The target is UPF0235 protein J7497_12175, from Bacteria.

Target sequence: MAHENIRGNILNVRVTPRASSNRIQVIEQPDGTQLIRVYVTVPPEDGKANDAVIKLLAKELDIAQSSLTILSGHTSRNKKIRML

Starting binder sequence: MSEKEKIKKLEKETEKYISFMKNSLADLKKYKKENNVEEFKEEVIVLNKDYAIAMAYIKLLKGLSKNVEKWIKEAEEVIKEFKELEKELEKLNQ

In silico complex, binder last:
Amino acid sequence: MAHENIRGNILNVRVTPRASSNRIQVIEQPDGTQLIRVYVTVPPEDGKANDAVIKLLAKELDIAQSSLTILSGHTSRNKKIRML
Amino acid sequence: MSEKEKIKKLEKETEKYISFMKNSLADLKKYKKENNVEEFKEEVIVLNKDYAIAMAYIKLLKGLSKNVEKWIKEAEEVIKEFKELEKELEKLNQ
Repeated sequence: MAHENIRGNILNVRVTPRASSNRIQVIEQPDGTQLIRVYVTVPPEDGKANDAVIKLLAKELDIAQSSLTILSGHTSRNKKIRML
Repeated sequence: MSEKEKIKKLEKETEKYISFMKNSLADLKKYKKENNVEEFKEEVIVLNKDYAIAMAYIKLLKGLSKNVEKWIKEAEEVIKEFKELEKELEKLNQ
């Protein structure tokens, strides 16, 4: 099911690997922007976490995985992800 | 939106952040078991932020929702458990 409160085409994402469950939490920040916390059970190795993040976001937003592009932070927990 | 619907929305937000705290606690238990100090410390920051948000919503709902006492109890139990885990992790790394 889509997260109705997610706004904008650029998502500010913070990834927690090796989490106990796959989940998304949307945090409204004081400056009016959103932080999207994405938890994935997979280890942080490059590629695995990124694939899991894209898969989980696409599912929760009810969009194709190809609609999401990591713009920055491919090796960082803090990522910017574009939604086309 | 009616006043009742606004109160129900605030109640849903409160439950959301209590749930986030409980999810964080599950992760803290895993990180303590793994002796994963780095991830433990990161998740403590997340937990404390969610607690502050939950308590802010509870403050708005005092006198308006019958669930306020329940939520306070749930949030404080999570805090109690995380602090026990934190103490145990510190002992392992002394």

All structures and outcomes here are predicted by computation, and none has been checked by experiment.

The first mutant combines D27Y, E39V and E42Y, and it ranks worse than the starting design. The binder's Asp27, on helix 1, hydrogen-bonds to the target's Ser20 and forms a salt bridge with its Arg23, while binder Glu39 and Glu42, on helix 2, pair with target Arg77 and Arg14. The mutant has no reliable pose. Removing so much negative charge opposite arginines may be responsible, but no single substitution can be blamed.

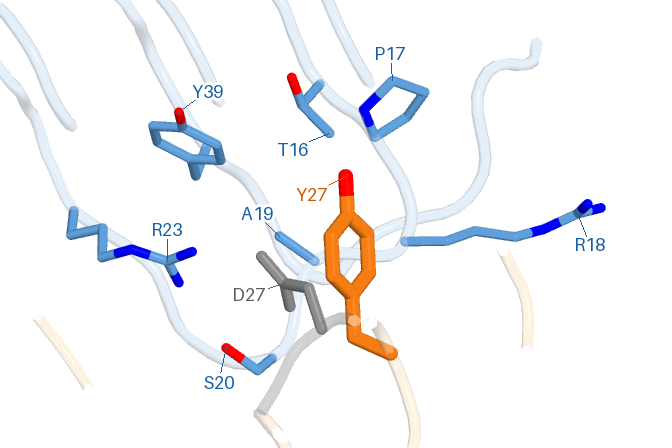
D27Y near the target's Ala19, Ser20 and Arg23, with the old side chain in gray, the new one in orange and target residues in blue. Throughout, dashed lines are the polar contacts of just the one model drawn; only those that persist from model to model count as bonds in the text.

E43D, on helix 2 of the starting design, underperforms in silico. The binder's Glu43 both hydrogen-bonds to the target's Tyr39 and lies against it, whereas the aspartate mutant cannot be placed with confidence. Aspartate keeps the charge but is one methylene shorter, which suggests that reach matters here.

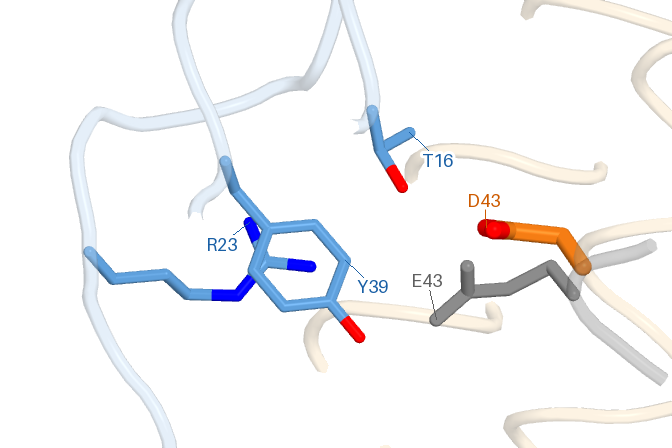
E43D with the target's Thr16, Arg23 and Tyr39.

With E42L, E43F and V46W together, the modelled interface deteriorates. These helix 2 substitutions remove the acids that engage target Arg14 and Tyr39, and put a bulky ring where a small valine rests on target Arg37. No dependable pose emerges, so lost polar contacts and crowding both remain possible causes. The starting design stays in place.

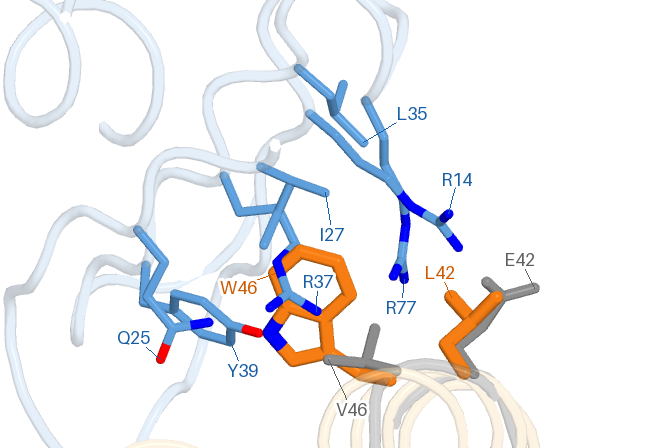
V46W and E42L, laid onto the earlier pose, near the target's Arg14, Arg37 and Arg77.

E42R alone ranks far better and becomes the best design so far. The salt bridge to target Arg14 disappears, and the binder's new Arg42 leans on target Arg77, with its positive charge close to both arginines. Elsewhere, binder Lys16 gains a hydrogen bond to the backbone of target Val26, and binder Phe20 and Lys30 gain contact with target Ile27 and Ala19, respectively. Like charges should repel, so the benefit may come from the new packing and the fuller engagement of helix 1.

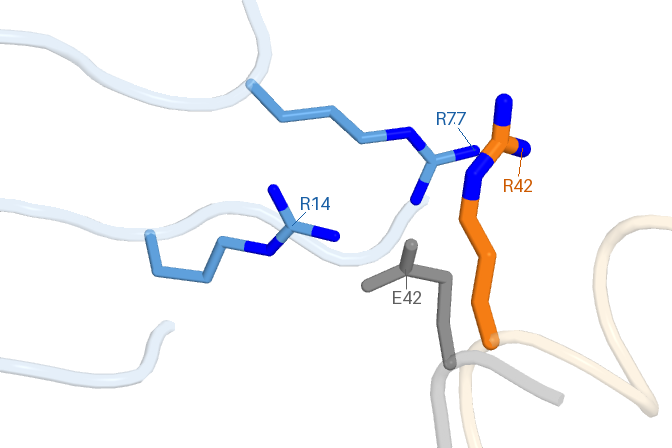
E42R beside the target's Arg14 and Arg77.

Adding E43K to the Arg42 design gives a mutant that is far inferior by the score. The binder loses the glutamate that hydrogen-bonds to target Tyr39, and its placement becomes uncertain. Lysine is long enough, but it cannot accept a hydrogen bond and brings positive charge to an arginine-rich surface. Charge reversal evidently has different consequences at these adjacent binder positions.

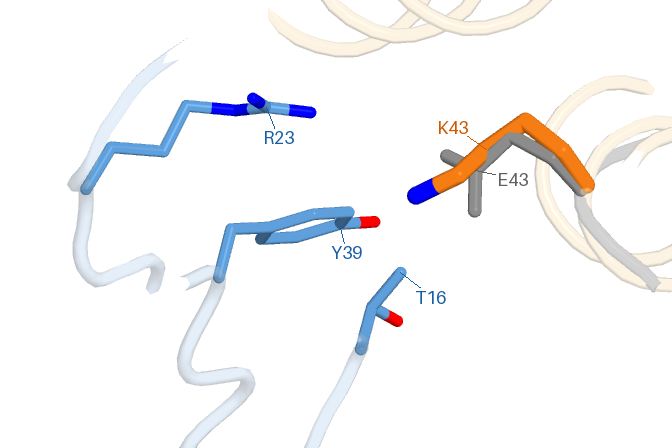
E43K, laid onto the earlier pose, with the target's Thr16, Arg23 and Tyr39.

D27E underperforms the best design so far by a wide margin. The binder's Asp27 hydrogen-bonds to both the side chain and the backbone of target Ser20 while pairing with target Arg23. With glutamate, no trustworthy pose is found. The charge is unchanged, so the likely problem is geometry: an extra methylene could carry the carboxylate past the spot where it meets both partners.

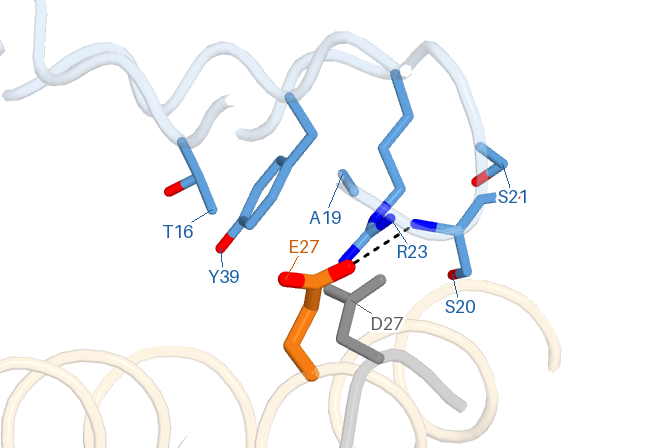
D27E among the target's Ser20, Ser21 and Arg23.

The next mutant carries Y17R, N36Q and R42W, and it ranks much worse. On helix 1, the binder's Arg17 keeps the tyrosine's contact with target Ile27 but places a positive charge near target Arg37. In the binder's loop, Gln36 only grazes target Arg18, as asparagine did, and binder Trp42 still lies against target Arg77. Repulsion at position 17 is a plausible cost, though it is not isolated, and like charges are tolerated at position 42.

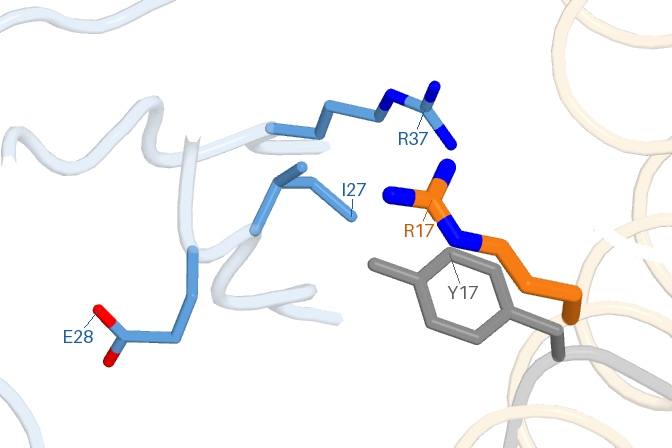
Y17R near the target's Ile27, Glu28 and Arg37.

R42M improves the modelled interface and is carried forward. The binder's Met42 preserves the packing on target Arg77 without holding a positive charge next to it and Arg14. Binder Glu39 also gains contact with target Pro17. A reasonable inference is that methionine supplies the useful part of arginine, a long flexible chain, without the repulsion.

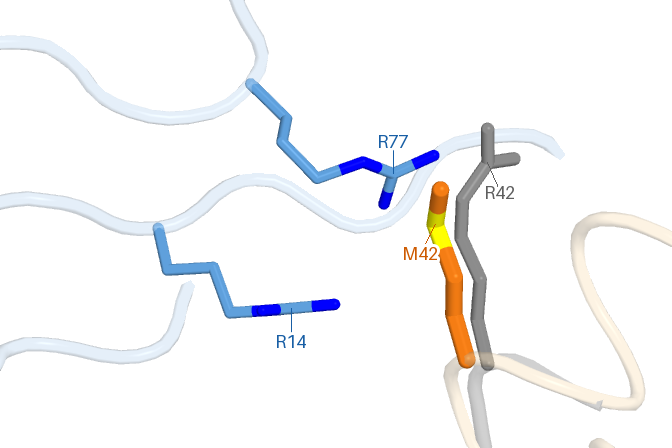
R42M beside the target's Arg14 and Arg77.

On the Met42 design, E39L is markedly inferior by the score. The binder's Glu39 sits against target Pro17 and forms a salt bridge with target Arg77, while the leucine mutant has no well-defined pose. Leucine cannot pair with arginine, and its branched aliphatic shape may offer too little packing to compensate.

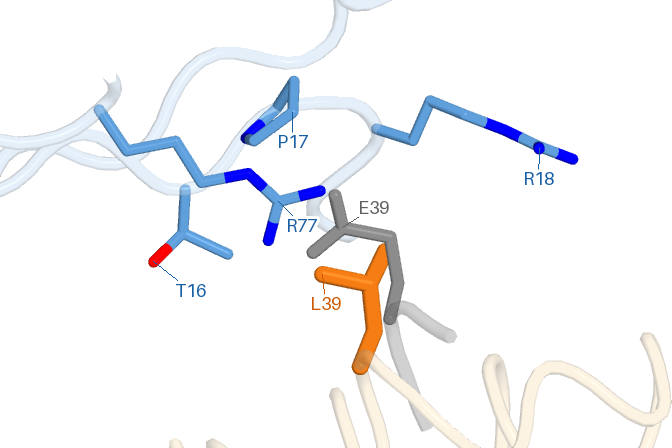
E39L near the target's Pro17, Arg18 and Arg77.

Together, K49A, D50S and L89F make the modelled interface deteriorate sharply. Binder positions 49, on helix 2, and 89, on helix 3, have no lasting contact with the target before or after. Position 50 exchanges its salt bridge with target Arg37 for a serine hydrogen bond to target Gln25, and the binder shifts.

In the new pose, binder Phe20 meets target Arg23, and binder Glu39 and Met42 reach target Arg14. However, binder Lys16 lets go of target Val26, and binder Tyr17 and Phe20 leave target Ile27. Asp50 may therefore help hold the binder in register, although indirect effects of the other substitutions cannot be excluded.

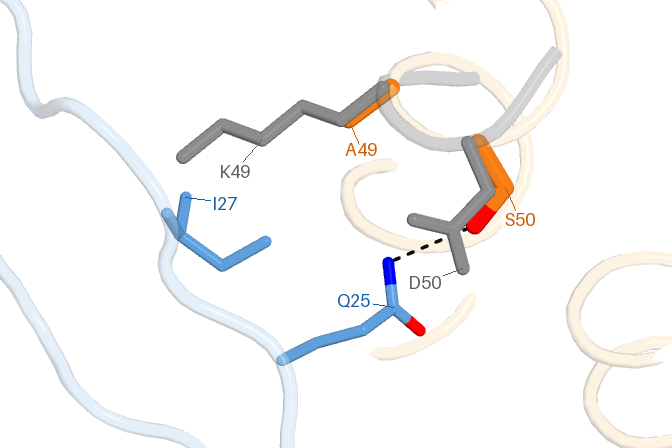
D50S and K49A, with the old binder laid onto the new pose, near the target's Gln25 and Ile27.

A mutant with K16R, N23S and E39M ranks far below the best design so far. It alters the binder's Lys16, which hydrogen-bonds to the backbone of target Val26, shortens its Asn23, which rests on target Arg23, and removes the acid facing target Arg77. The resulting pose is too uncertain to show which change matters most.

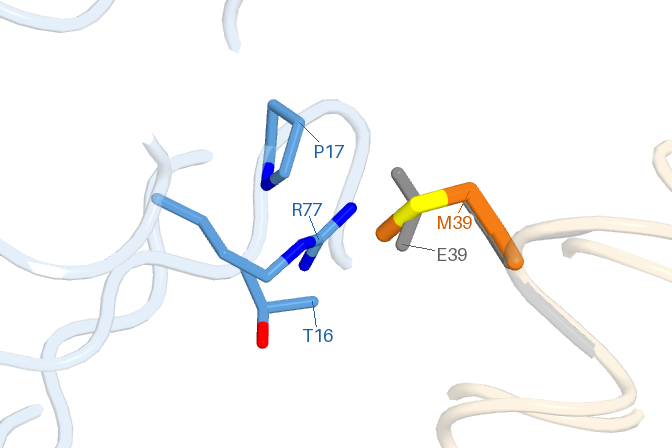
E39M, laid onto the earlier pose, with the target's Thr16, Pro17 and Arg77.

F20S underperforms heavily in silico. The binder's Phe20 extends from helix 1 to cover Gln25 and Ile27 on a target strand, and with serine the binder finds no convincing position. A small polar side chain probably leaves this patch uncovered, giving up the benefit of burying nonpolar surface.

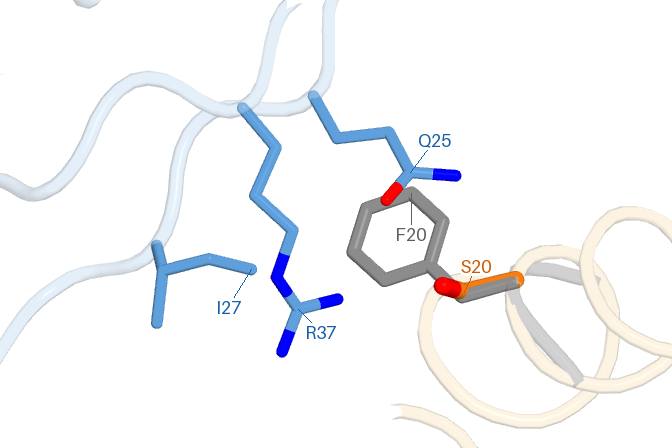
F20S, laid onto the earlier pose, near the target's Gln25, Ile27 and Arg37.

Y31L also ranks much worse. The binder's Tyr31, on helix 1, hydrogen-bonds to the backbone of target Pro17 and lies along target Arg18. The leucine mutant yields no reliable pose. Leucine remains hydrophobic but has neither a hydroxyl nor a flat ring, and this target loop may need both.

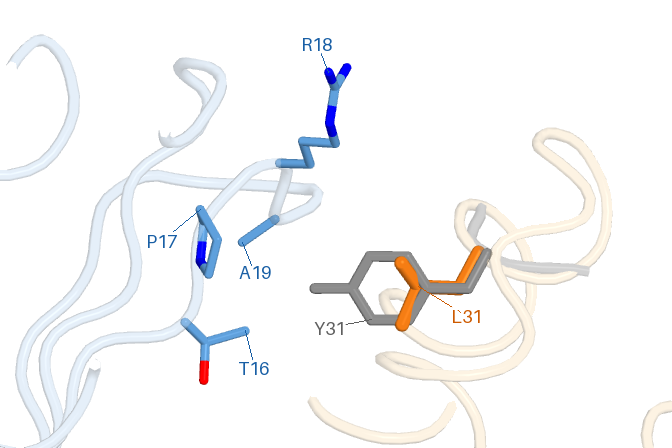
Y31L, laid onto the earlier pose, beside the target's Pro17, Arg18 and Ala19.

With E43Y, the modelled interface deteriorates severely. The binder's glutamate again gives up its contact with target Tyr39, and no clear arrangement takes its place. Tyrosine can form hydrogen bonds, but it is bulky and neutral. Taken with the aspartate and lysine results, this suggests that the site needs glutamate's particular combination of length and charge.

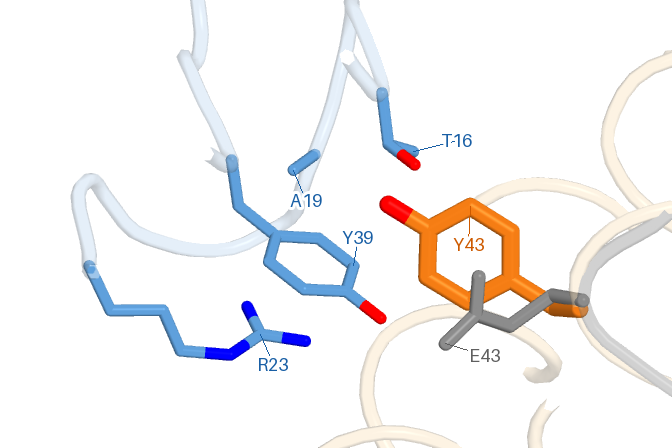
E43Y, laid onto the earlier pose, with the target's Thr16, Arg23 and Tyr39.

V46P is far inferior by the score. The binder's Val46 nestles against target Arg37 from within helix 2, and the proline mutant cannot be confidently positioned. Proline lacks the backbone NH that a helix uses for hydrogen bonding, so it may distort the segment that also presents binder Glu43 and Asp50.

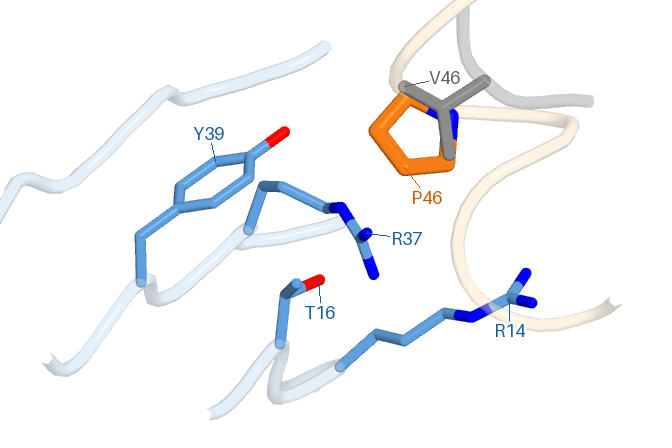
V46P near the target's Arg37 and Tyr39.

Combining S24T, N36T and E43D gives a mutant that ranks far worse, leaving the Met42 design as the best so far. The binder's Ser24 only brushes target Arg23 and Tyr39, and its Asn36 scarcely reaches target Arg18. The mutant's pose is unresolved. Shortening binder Glu43 is the leading suspect, because E43D alone underperforms in the starting design, but the threonines may contribute.

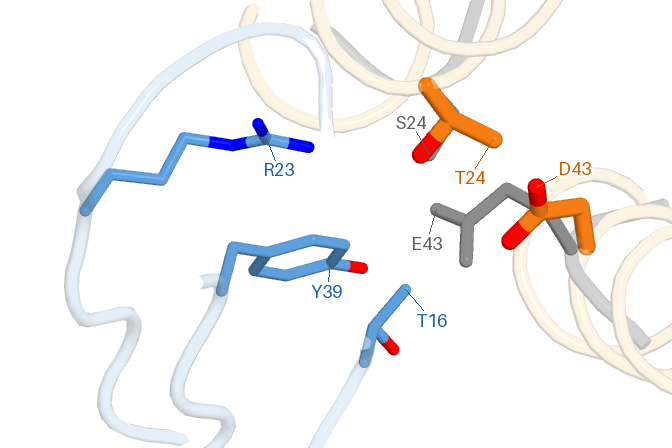
E43D and S24T, laid onto the earlier pose, near the target's Thr16, Arg23 and Tyr39.

A26K, E39Y and M42E together outperform the Met42 design in silico, and all three are kept. The binder's Tyr39 gives up the salt bridge to target Arg77 but spreads across target Pro17, Arg18 and Arg77. Binder Glu42 restores the original salt bridge with target Arg14, while binder Lys26, like the alanine before it, hardly meets target Ser20. The backbone hydrogen bond from binder Tyr31 moves from target Pro17 to Arg18.

A broad aromatic ring may replace the acid at position 39 in a way that leucine cannot, perhaps helped by the returning negative charge at 42. The substitutions arrive together, so none earns the credit alone.

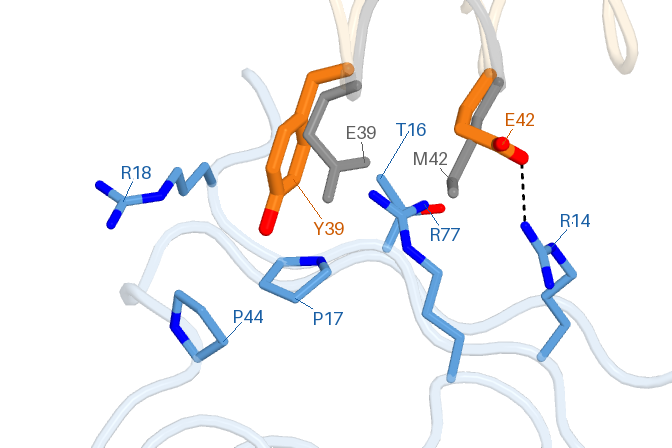
E39Y and M42E among the target's Arg14, Pro17, Arg18 and Arg77.

This last mutant is the best overall, ranking far better than the start with a confidently predicted interface. Because position 42 has returned to glutamate, it differs from the start only by A26K and E39Y.

Final binder sequence: MSEKEKIKKLEKETEKYISFMKNSLKDLKKYKKENNVEYFKEEVIVLNKDYAIAMAYIKLLKGLSKNVEKWIKEAEEVIKEFKELEKELEKLNQ

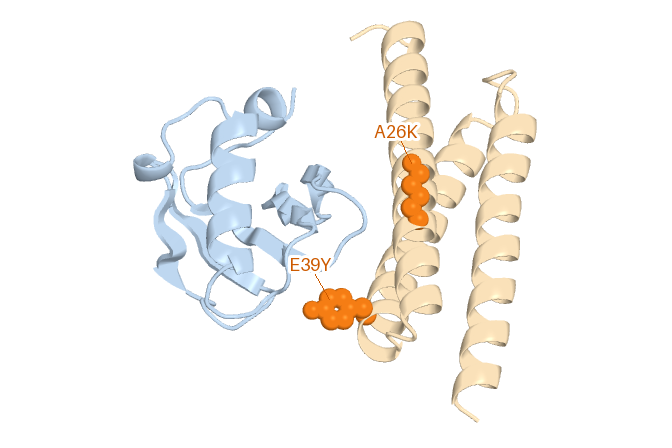
The final complex, with the target in pale blue, the binder in pale orange and side chains that differ from the start as orange spheres.

Against this target, the predictions favor precisely sized acids combined with aromatic packing. The binder's short Asp27 fits target Ser20 and Arg23, its longer Glu43 reaches target Tyr39, and its Asp50 pairs with target Arg37 alongside binder Val46. Helix 1 supplies rings: Tyr17 and Phe20 cover target Ile27, and Tyr31 engages the loop at target Arg18. Binder Lys16 and Lys30 add hydrogen bonds to the target backbone, though neither is varied alone.

Binder positions 39 and 42 allow more choice and are best considered together. The predictions favor methionine over arginine, and arginine over glutamate, at 42 when 39 is glutamate, yet the top design pairs Tyr39 with Glu42 and also carries Lys26. They disfavor lengthening Asp27, shortening Glu43 or replacing it with a basic or aromatic residue, shrinking Phe20, putting leucine at 31 or 39, and introducing proline at 46 in helix 2.